A surface that mixes nonpolar side chains with charged ones poses a chemical problem: a binder has to cover the first without stranding the second away from water. The site studied here, formed by strands, loops and a little helix of a DUF4258 domain-containing protein from Planctomycetota, was such a surface. All structures and outcomes came from a model's reading of the interface, and none was measured at the bench.

Target sequence: MNLHDALIDWDEPDDENSNTGHIAEHGLTPDEVESALFDGDTTFDVSDSSGRPIAFGKTVTGRFIAIVFEVLNIADPLIVRPITAYEVSEPRK

Starting nanobody sequence: QVQLQESGGGLVQPGGSLRLSCSASGSVGSLKSMGWYRQALGKQRELVANISTNGYAIYIDSVKGRFTISRDNAKNMVYLQMNSLKPEDTAVYFCNASKGFLFNIDDEDAYWGQGTQVTVSS

A model of the two together, with the target as the first chain:
Amino acid sequence: MNLHDALIDWDEPDDENSNTGHIAEHGLTPDEVESALFDGDTTFDVSDSSGRPIAFGKTVTGRFIAIVFEVLNIADPLIVRPITAYEVSEPRK
Amino acid sequence: QVQLQESGGGLVQPGGSLRLSCSASGSVGSLKSMGWYRQALGKQRELVANISTNGYAIYIDSVKGRFTISRDNAKNMVYLQMNSLKPEDTAVYFCNASKGFLFNIDDEDAYWGQGTQVTVSS
């Protein structure tokens, strides 16, 4: 799978329970979330709390964030939908 | 290493069912996902289903609603229940396990079974 070709599914701003609203509660924008998802050093794992996929990456603004998302379509095109995102401490080696 | 052993393949009529099993042994604690790929004669190997250690499952569109992947972490087993089988499902099915999940799957960190033949024919 190649995340570079992924479409990111964002709700309309100001929709009730929109994913854009959820990330905004944590002070993040769709552009920051996308920059972290597409960053070459971003890692992917499974969320301990929800069982959903989780990404850990840096935004172009220099923040290290966790992004909980779901895969709406696996190929042609790959579509992912962010659920929430929040700043986290970068793991030490 | 991780060793993977598939079982449960065979010949079945269209509309029939099969259940594939894959046993994982060895250094299984580092695995983050297991899944099934298939390769039909003259075609490239393609993903069928993948499941994370916490049960998040992903399927290709052509099998959604017909196939179900599940895992038993205590036994290090993964299963593929295949219902409503069609001739186009005929392929060798390979169990796969990986230290990565989704986009972190590196060929050097992936493990493969030897494959089990599934044939759907009248």
């Amino acid at each position: 799978m190649n995340l570079h070709d992924a479409l990111i599914d964002w709700d309309e701003p100001d929709d009730e329970n929109s994913n854009t609203g959820h990330i905004a509660e944590h002070g993040l924008t769709p552009d920051e979330v996308e920059s972290a998802l597409f960053d070459g050093d971003t890692t992917f794992d499974v969320s301990d709390s929800s069982g959903r996929p989780i990404a850990f990456g840096k935004t172009v603004t220099g923040r290290f964030i966790a992004i909980v998302f779901e895969v709406l379509n696996i190929a042609d095109p790959l579509i992912v939908r962010p659920i929430t995102a929040y700043e986290v401490s970068e793991p030490r080696k | 290493q991780v060793q993977l052993q598939e079982s449960g393949g065979g010949l079945v009529q269209p509309g029939g069912s099969l259940r594939l099993s894959c046993s994982a042994s060895g250094s299984v604690g580092s695995l983050k996902s297991m899944g099934w790929y298939r390769q039909a004669l003259g075609k490239q190997r393609e993903l069928v289903a993948n499941i994370s250690t916490n049960g998040y499952a992903i399927y290709i569109d052509s099998v959604k609603g017909r196939f179900t992947i599940s895992r038993d972490n205590a036994k290090n087993m993964v299963y593929l229940q295949m219902n409503s089988l069609k001739p186009e499902d005929t392929a060798v099915y390979f169990c796969n396990a990986s230290k990565g999940f989704l986009f972190n799957i590196d060929d050097e960190d992936a493990y493969w079974g030897q494959g089990t033949q599934v044939t759907v024919s009248s």

Numbering is sequential along each chain rather than by an antibody scheme, and residues belong to the binder unless marked as the target's. Each design was made from the best so far, called the baseline, and compared with it.

Substituting S to G at position 52, Y to N at 56, Y to Q at 59 and F to W at 101 loosened the predicted hold on the target. S52 had rested on target V46, Y56 on target G51 to P53, and F101 on target V46 and P53, while Y59 had only grazed target I74. The variant could not be placed reliably, so no one substitution could be blamed.

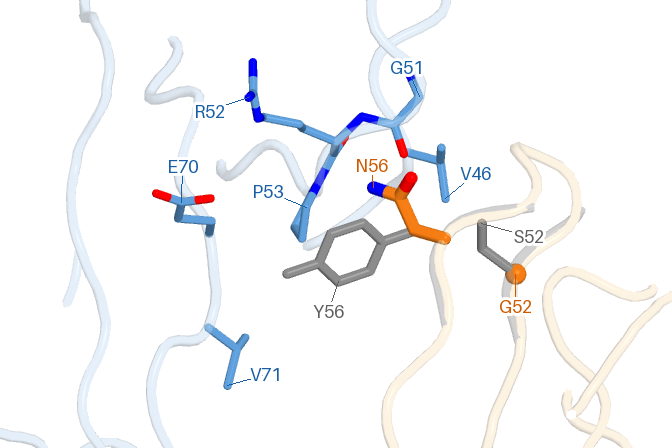
Y to N at 56 and S to G at 52, overlaid on the earlier pose near target V46, P53 and V71, with old side chains gray, new ones orange and target residues blue. Dashes in these pictures mark polar contacts in a single prediction; only those that persist from model to model count as bonds in the text.

The design with N to S at position 54, Y to F at 56 and N to D at 104 was predicted to bind less tightly. The original residues had hydrogen-bonded to the backbone of target S47, V71 and F44, respectively. Phenylalanine lacks tyrosine's hydroxyl, but an uncertain pose left the cause open.

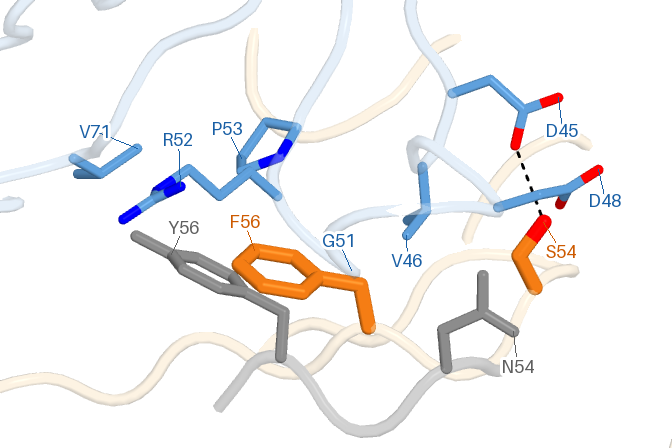
Y to F at 56 and N to S at 54, near target V46, P53 and V71.

Combining S to G at position 52, N to I at 54, L to M at 102 and N to V at 104 gave a loss in computed affinity. No dependable pose emerged. Two amides at the interface had become nonpolar, possibly costing backbone hydrogen bonds.

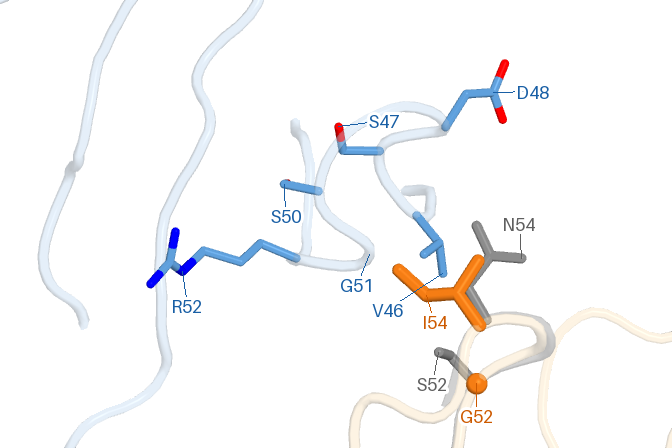
N to I at 54 and S to G at 52, overlaid on the earlier pose near target V46 and S47.

After K to H at position 32, Y to W at 56 and L to M at 102, predicted affinity decreased. K32 in CDR1 had formed a salt bridge with target D45, which a shorter, mostly neutral histidine would be unlikely to keep. The new contacts were unresolved.

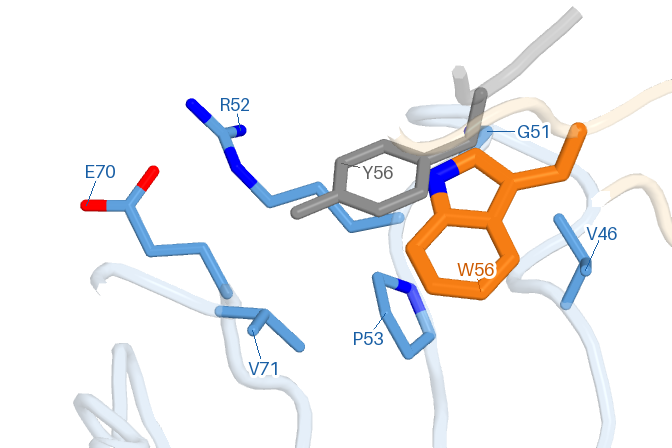
Y to W at 56, near target G51, P53 and V71.

With N to S at position 54, I to L at 58 and Y to R at 59, the modelled binder appeared to bind less tightly. These CDR2 positions had met target V46, S47 and I74, but the variant's placement was too doubtful to show what changed.

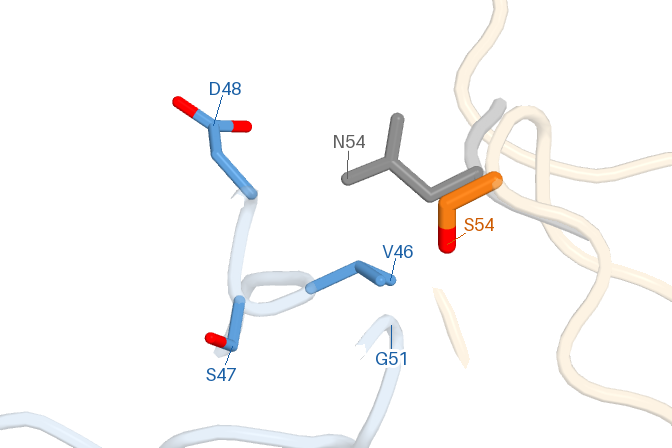
N to S at 54, near target V46 and S47.

Substituting I to L at position 58 alone weakened the predicted hold. I58 had leaned on target I74, and the leucine variant found no settled pose. The two side chains are isomers, so branching may have mattered in this background.

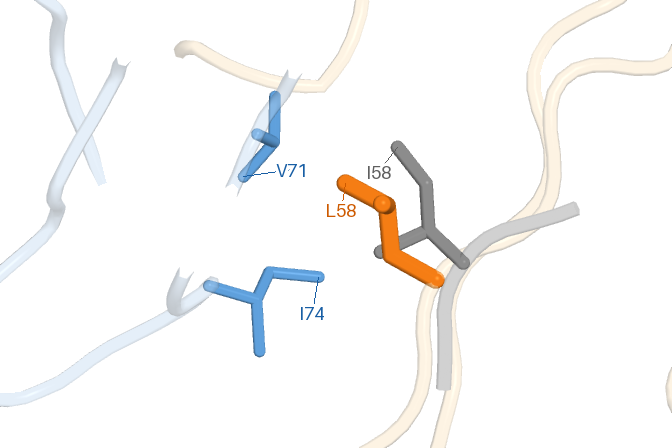
I to L at 58, near target V71 and I74.

The design with S to A at position 52, T to R at 53 and N to D at 104 was predicted to bind more tightly and became the baseline. T53 had made no lasting contact, whereas R53 lay against target V46 and formed a salt bridge with target D45. K32 gave up its own bridge and bonded to the backbone of target F44. A52 merely brushed target V46, and D104 left target T43 and F44 to graze target M1. The arginine was a plausible contributor but was not tested alone.

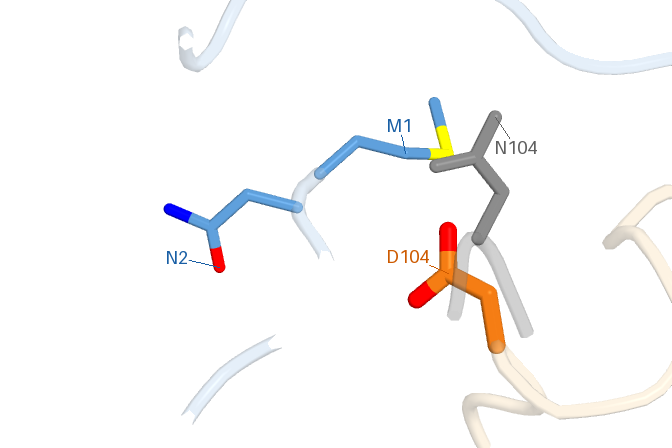
N to D at 104, near target M1 and N2, with the old binder overlaid on the new pose.

Changing S to A at position 98 gave a gain in computed affinity and was carried forward. Neither side chain touched the target steadily, so the effect was presumably indirect, perhaps through the shape of CDR3. K32 regained its bridge to target D45 and L102 settled against target P53, while F103 left target V71.

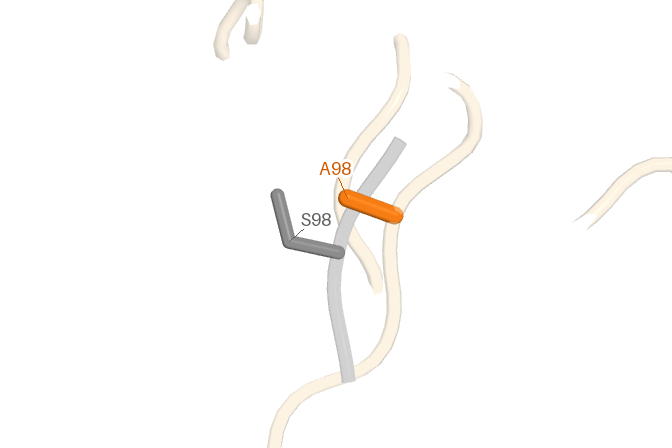
S to A at 98, with no target residue close enough to draw.

As a result of F to K at position 101, predicted affinity decreased sharply. The ring had covered target F44, D45, V46 and P53, and without it the model could not place the binder with confidence. A flexible cation probably suited this largely nonpolar patch poorly, despite the nearby acid.

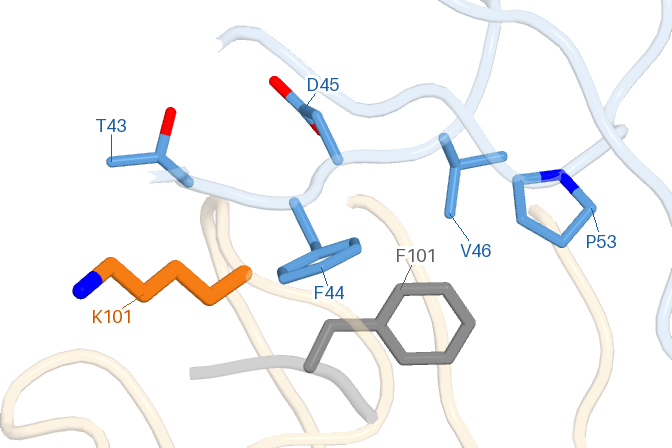
F to K at 101, near target F44, D45, V46 and P53.

With R to L at position 53, Y to A at 59 and L to Y at 102, the modelled binder appeared to bind far less tightly. Leucine could not reproduce the bridge to target D45, and tyrosine may have crowded target P53, F69 and V71, where L102 had sat. No reliable pose separated these possibilities.

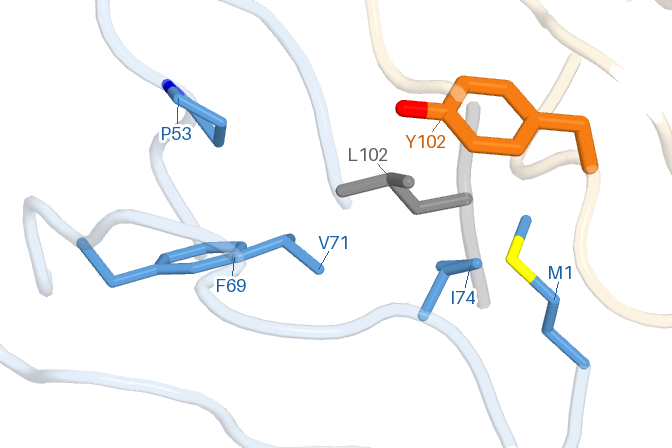
L to Y at 102, overlaid on the earlier pose near target P53, F69 and V71.

Substituting A to D at position 52, N to D at 54, Y to R at 56 and D to N at 104 left the predicted hold much looser and the pose uncertain. Two carboxylates replaced residues that had touched nonpolar target V46, close to acidic target D45. The hydrogen bonds of Y56 to target E70 and the backbone of target V71 were also at risk.

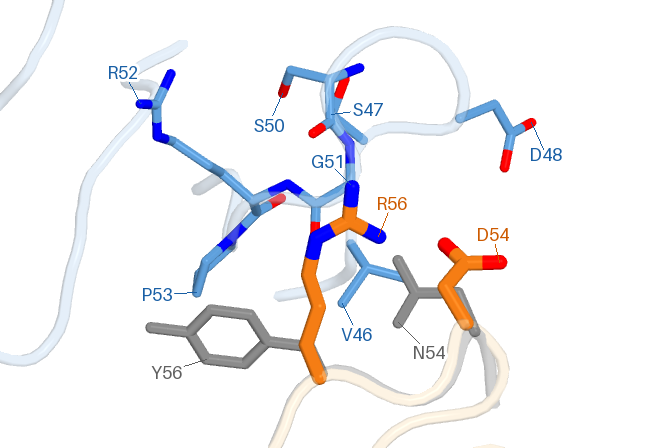
Y to R at 56 and N to D at 54, overlaid on the earlier pose near target V46, G51 and P53.

The design with I to E at position 105 was predicted to bind less tightly. I105 had no stable partner, and E105 only skimmed target M1, N2 and H4. Meanwhile K32 lost its bond to the backbone of target F44 and D104 left target T43, losses that the faint new contacts apparently did not repay.

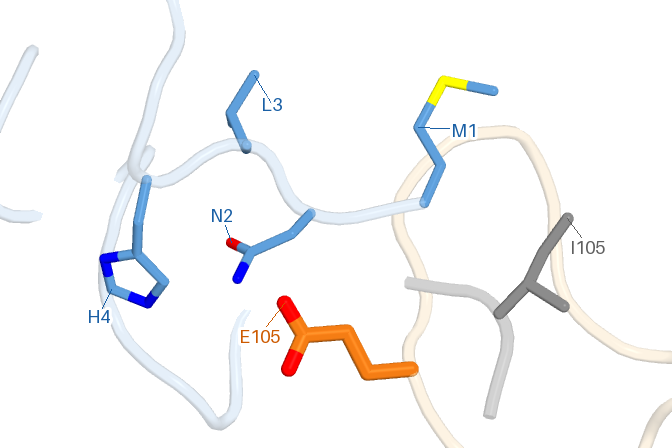
I to E at 105, near target M1, N2 and H4, with the old binder overlaid on the new pose.

Combining I to Y at position 58, F to L at 101 and D to S at 104 gave a large loss in computed affinity, with no trustworthy pose. Position 58 grew beside target V71 and I74, and position 101 lost its ring. Position 104 shrank where, in this baseline, D104 had touched target T43 and bonded to the backbone of target F44.

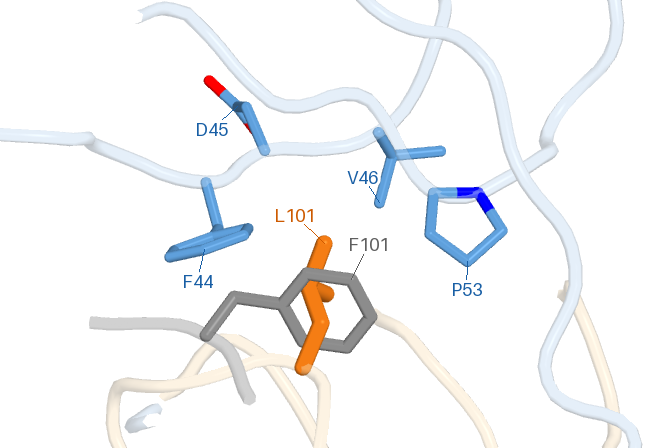
F to L at 101, near target F44, V46 and P53.

After K to I at position 32, Y to M at 56 and D to L at 104, predicted affinity fell steeply. The binder's placement was unresolved, but these nonpolar side chains could not have supplied a salt bridge or hydrogen bond to target D45, E70 or F44.

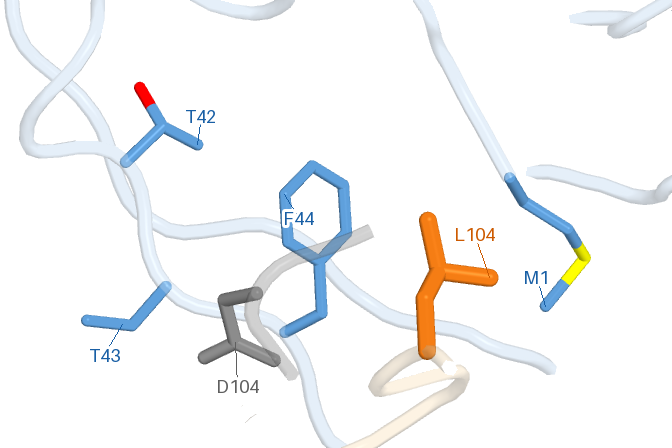
D to L at 104, overlaid on the earlier pose near target T43 and F44.

With I to L at position 58, G to N at 100, I to E at 105 and E to P at 108, the modelled binder appeared to bind far more tightly, and this design became the baseline. The pose shifted. Unlike G100, N100 met target F44 and bonded to its backbone. E105 now hydrogen-bonded to target M1 and N2, and framework Y37 to the backbone of target M1. L58 kept contact with target V71 and I74, and P108 made no steady contact. The substitutions at 58 and 105 had each lowered predicted affinity alone, so their effect seemed to depend on context.

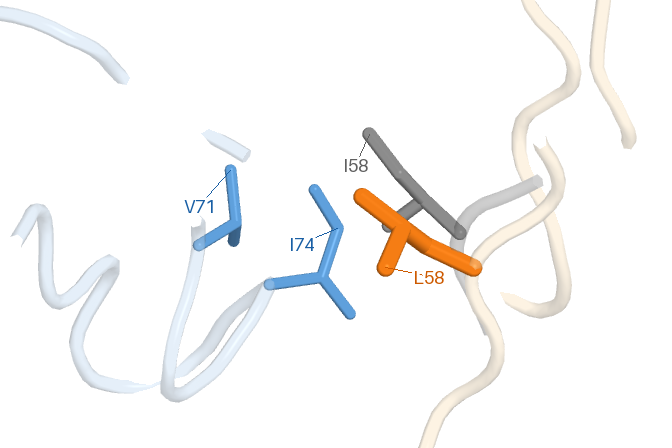
I to L at 58, near target V71 and I74.

Substituting N to D at position 54 greatly loosened the predicted hold. N54 had touched target V46 and bonded to the backbone of target G51, whereas D54 merely rested against target G51. Neighbouring R53 also lost its bridge to target D45. Aspartate lacks the amide's hydrogen-bond donor, and its charge was probably unwelcome near target D45 and D48.

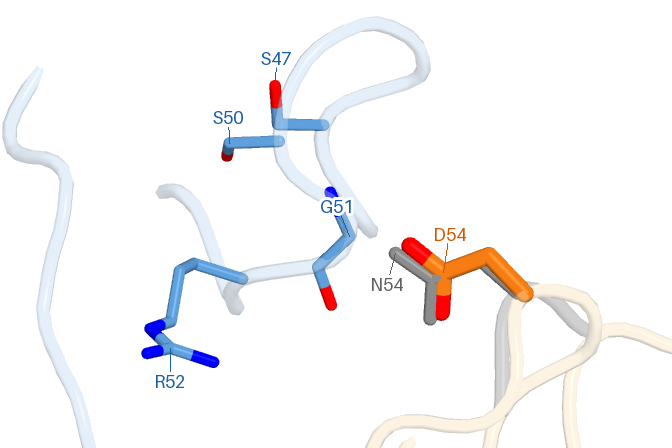
N to D at 54, near target S47 and G51, with the old binder overlaid on the new pose.

The design with Y to F at position 56, N to R at 100 and D to E at 104 was predicted to bind much less tightly. F56 kept target P53 and added target V46, but R100 bonded to the backbone of target T42 instead of F44. E104 retained the bonds that D104 had made to the backbone of target L3 and H4, yet lost the one to that histidine's side chain. The longer residues may have overreached their partners.

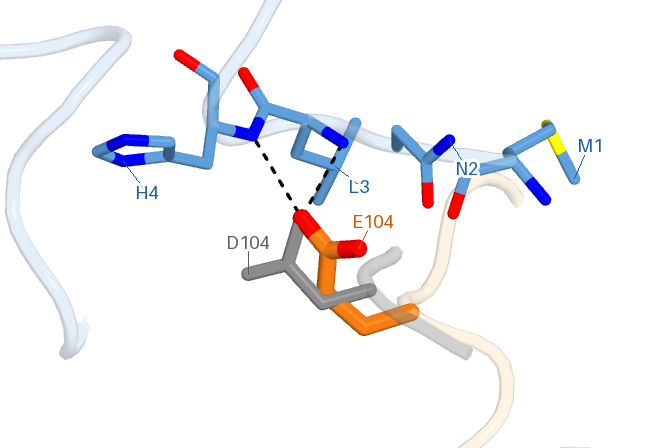
D to E at 104, near target N2, L3 and H4.

Reverting N to G at position 100 gave a large loss in computed affinity and no well-defined pose. This single substitution showed that the baseline depended on N100, plausibly through its contact and hydrogen bond with target F44, although glycine may also have made CDR3 more flexible.

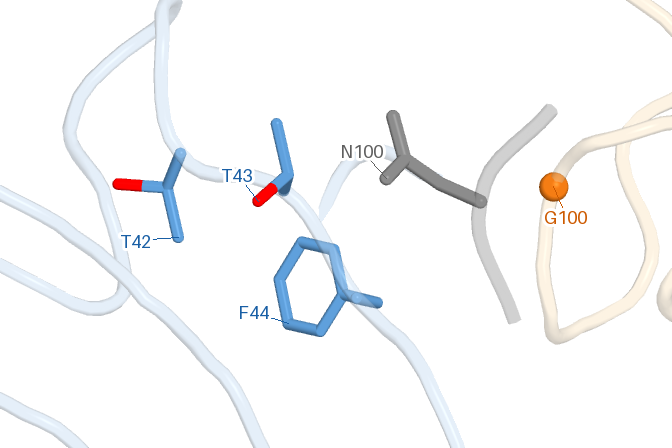
N to G at 100, near target T43 and F44.

As a result of R to Y at position 53, L to A at 58 and N to L at 100, predicted affinity decreased markedly. In a shifted pose, Y53 offered target D45 a hydrogen bond where R53 had formed salt bridges with target D45 and D48. A58 still reached target V71 and I74, but L100 left target F44 and hardly met target M1.

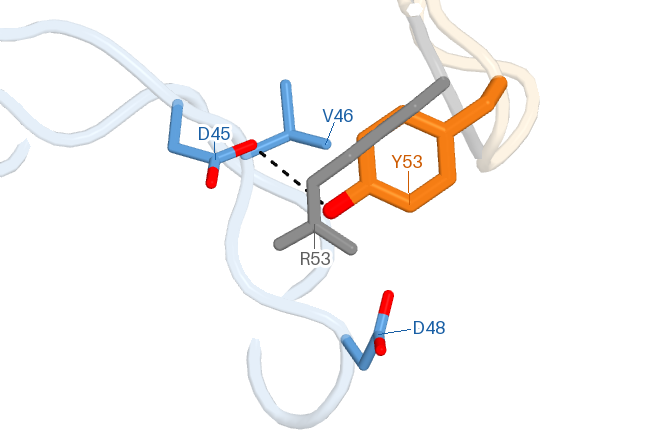
R to Y at 53, near target D45, V46 and D48.

The best design overall therefore carried A52, R53, L58, A98, N100, D104, E105 and P108. It was predicted, with a confidently modelled interface, to bind far more tightly than the starting nanobody.

Final sequence: QVQLQESGGGLVQPGGSLRLSCSASGSVGSLKSMGWYRQALGKQRELVANIARNGYALYIDSVKGRFTISRDNAKNMVYLQMNSLKPEDTAVYFCNAAKNFLFDEDDPDAYWGQGTQVTVSS

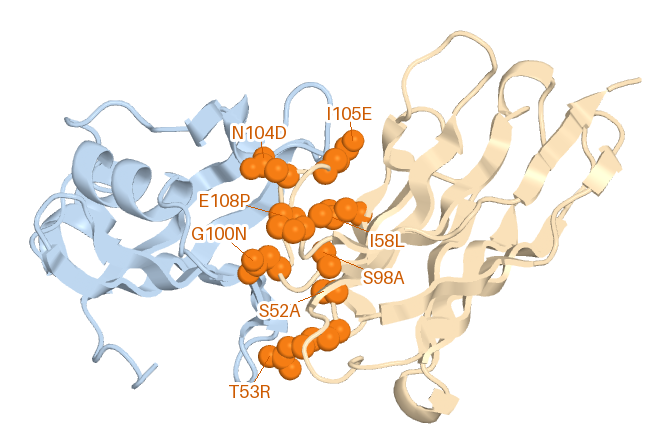
The final complex, with the target pale blue, the binder pale orange and side chains that differ from the start as orange spheres.

The predictions favored a binder that met target D45 and D48 with positive charge, from K32 and R53, and satisfied nearby backbone with neutral amides, N54 at target G51 and N100 at target F44. Nonpolar patches were covered by F101 and Y56 around target P53, L102 at target F44, F69 and L78, and L58 and framework L47 around target I74. F103, D104 and E105 hydrogen-bonded along the target's N-terminus, from M1 to H4. Single substitutions argued most clearly against aspartate at 54, glycine at 100 and lysine at 101, and for alanine over serine at 98. Combined substitutions suggested, less firmly, avoiding neutral residues at 32 and 53. Leucine at 58 and glutamate at 105 were favored only as part of the set that included N100 and P108.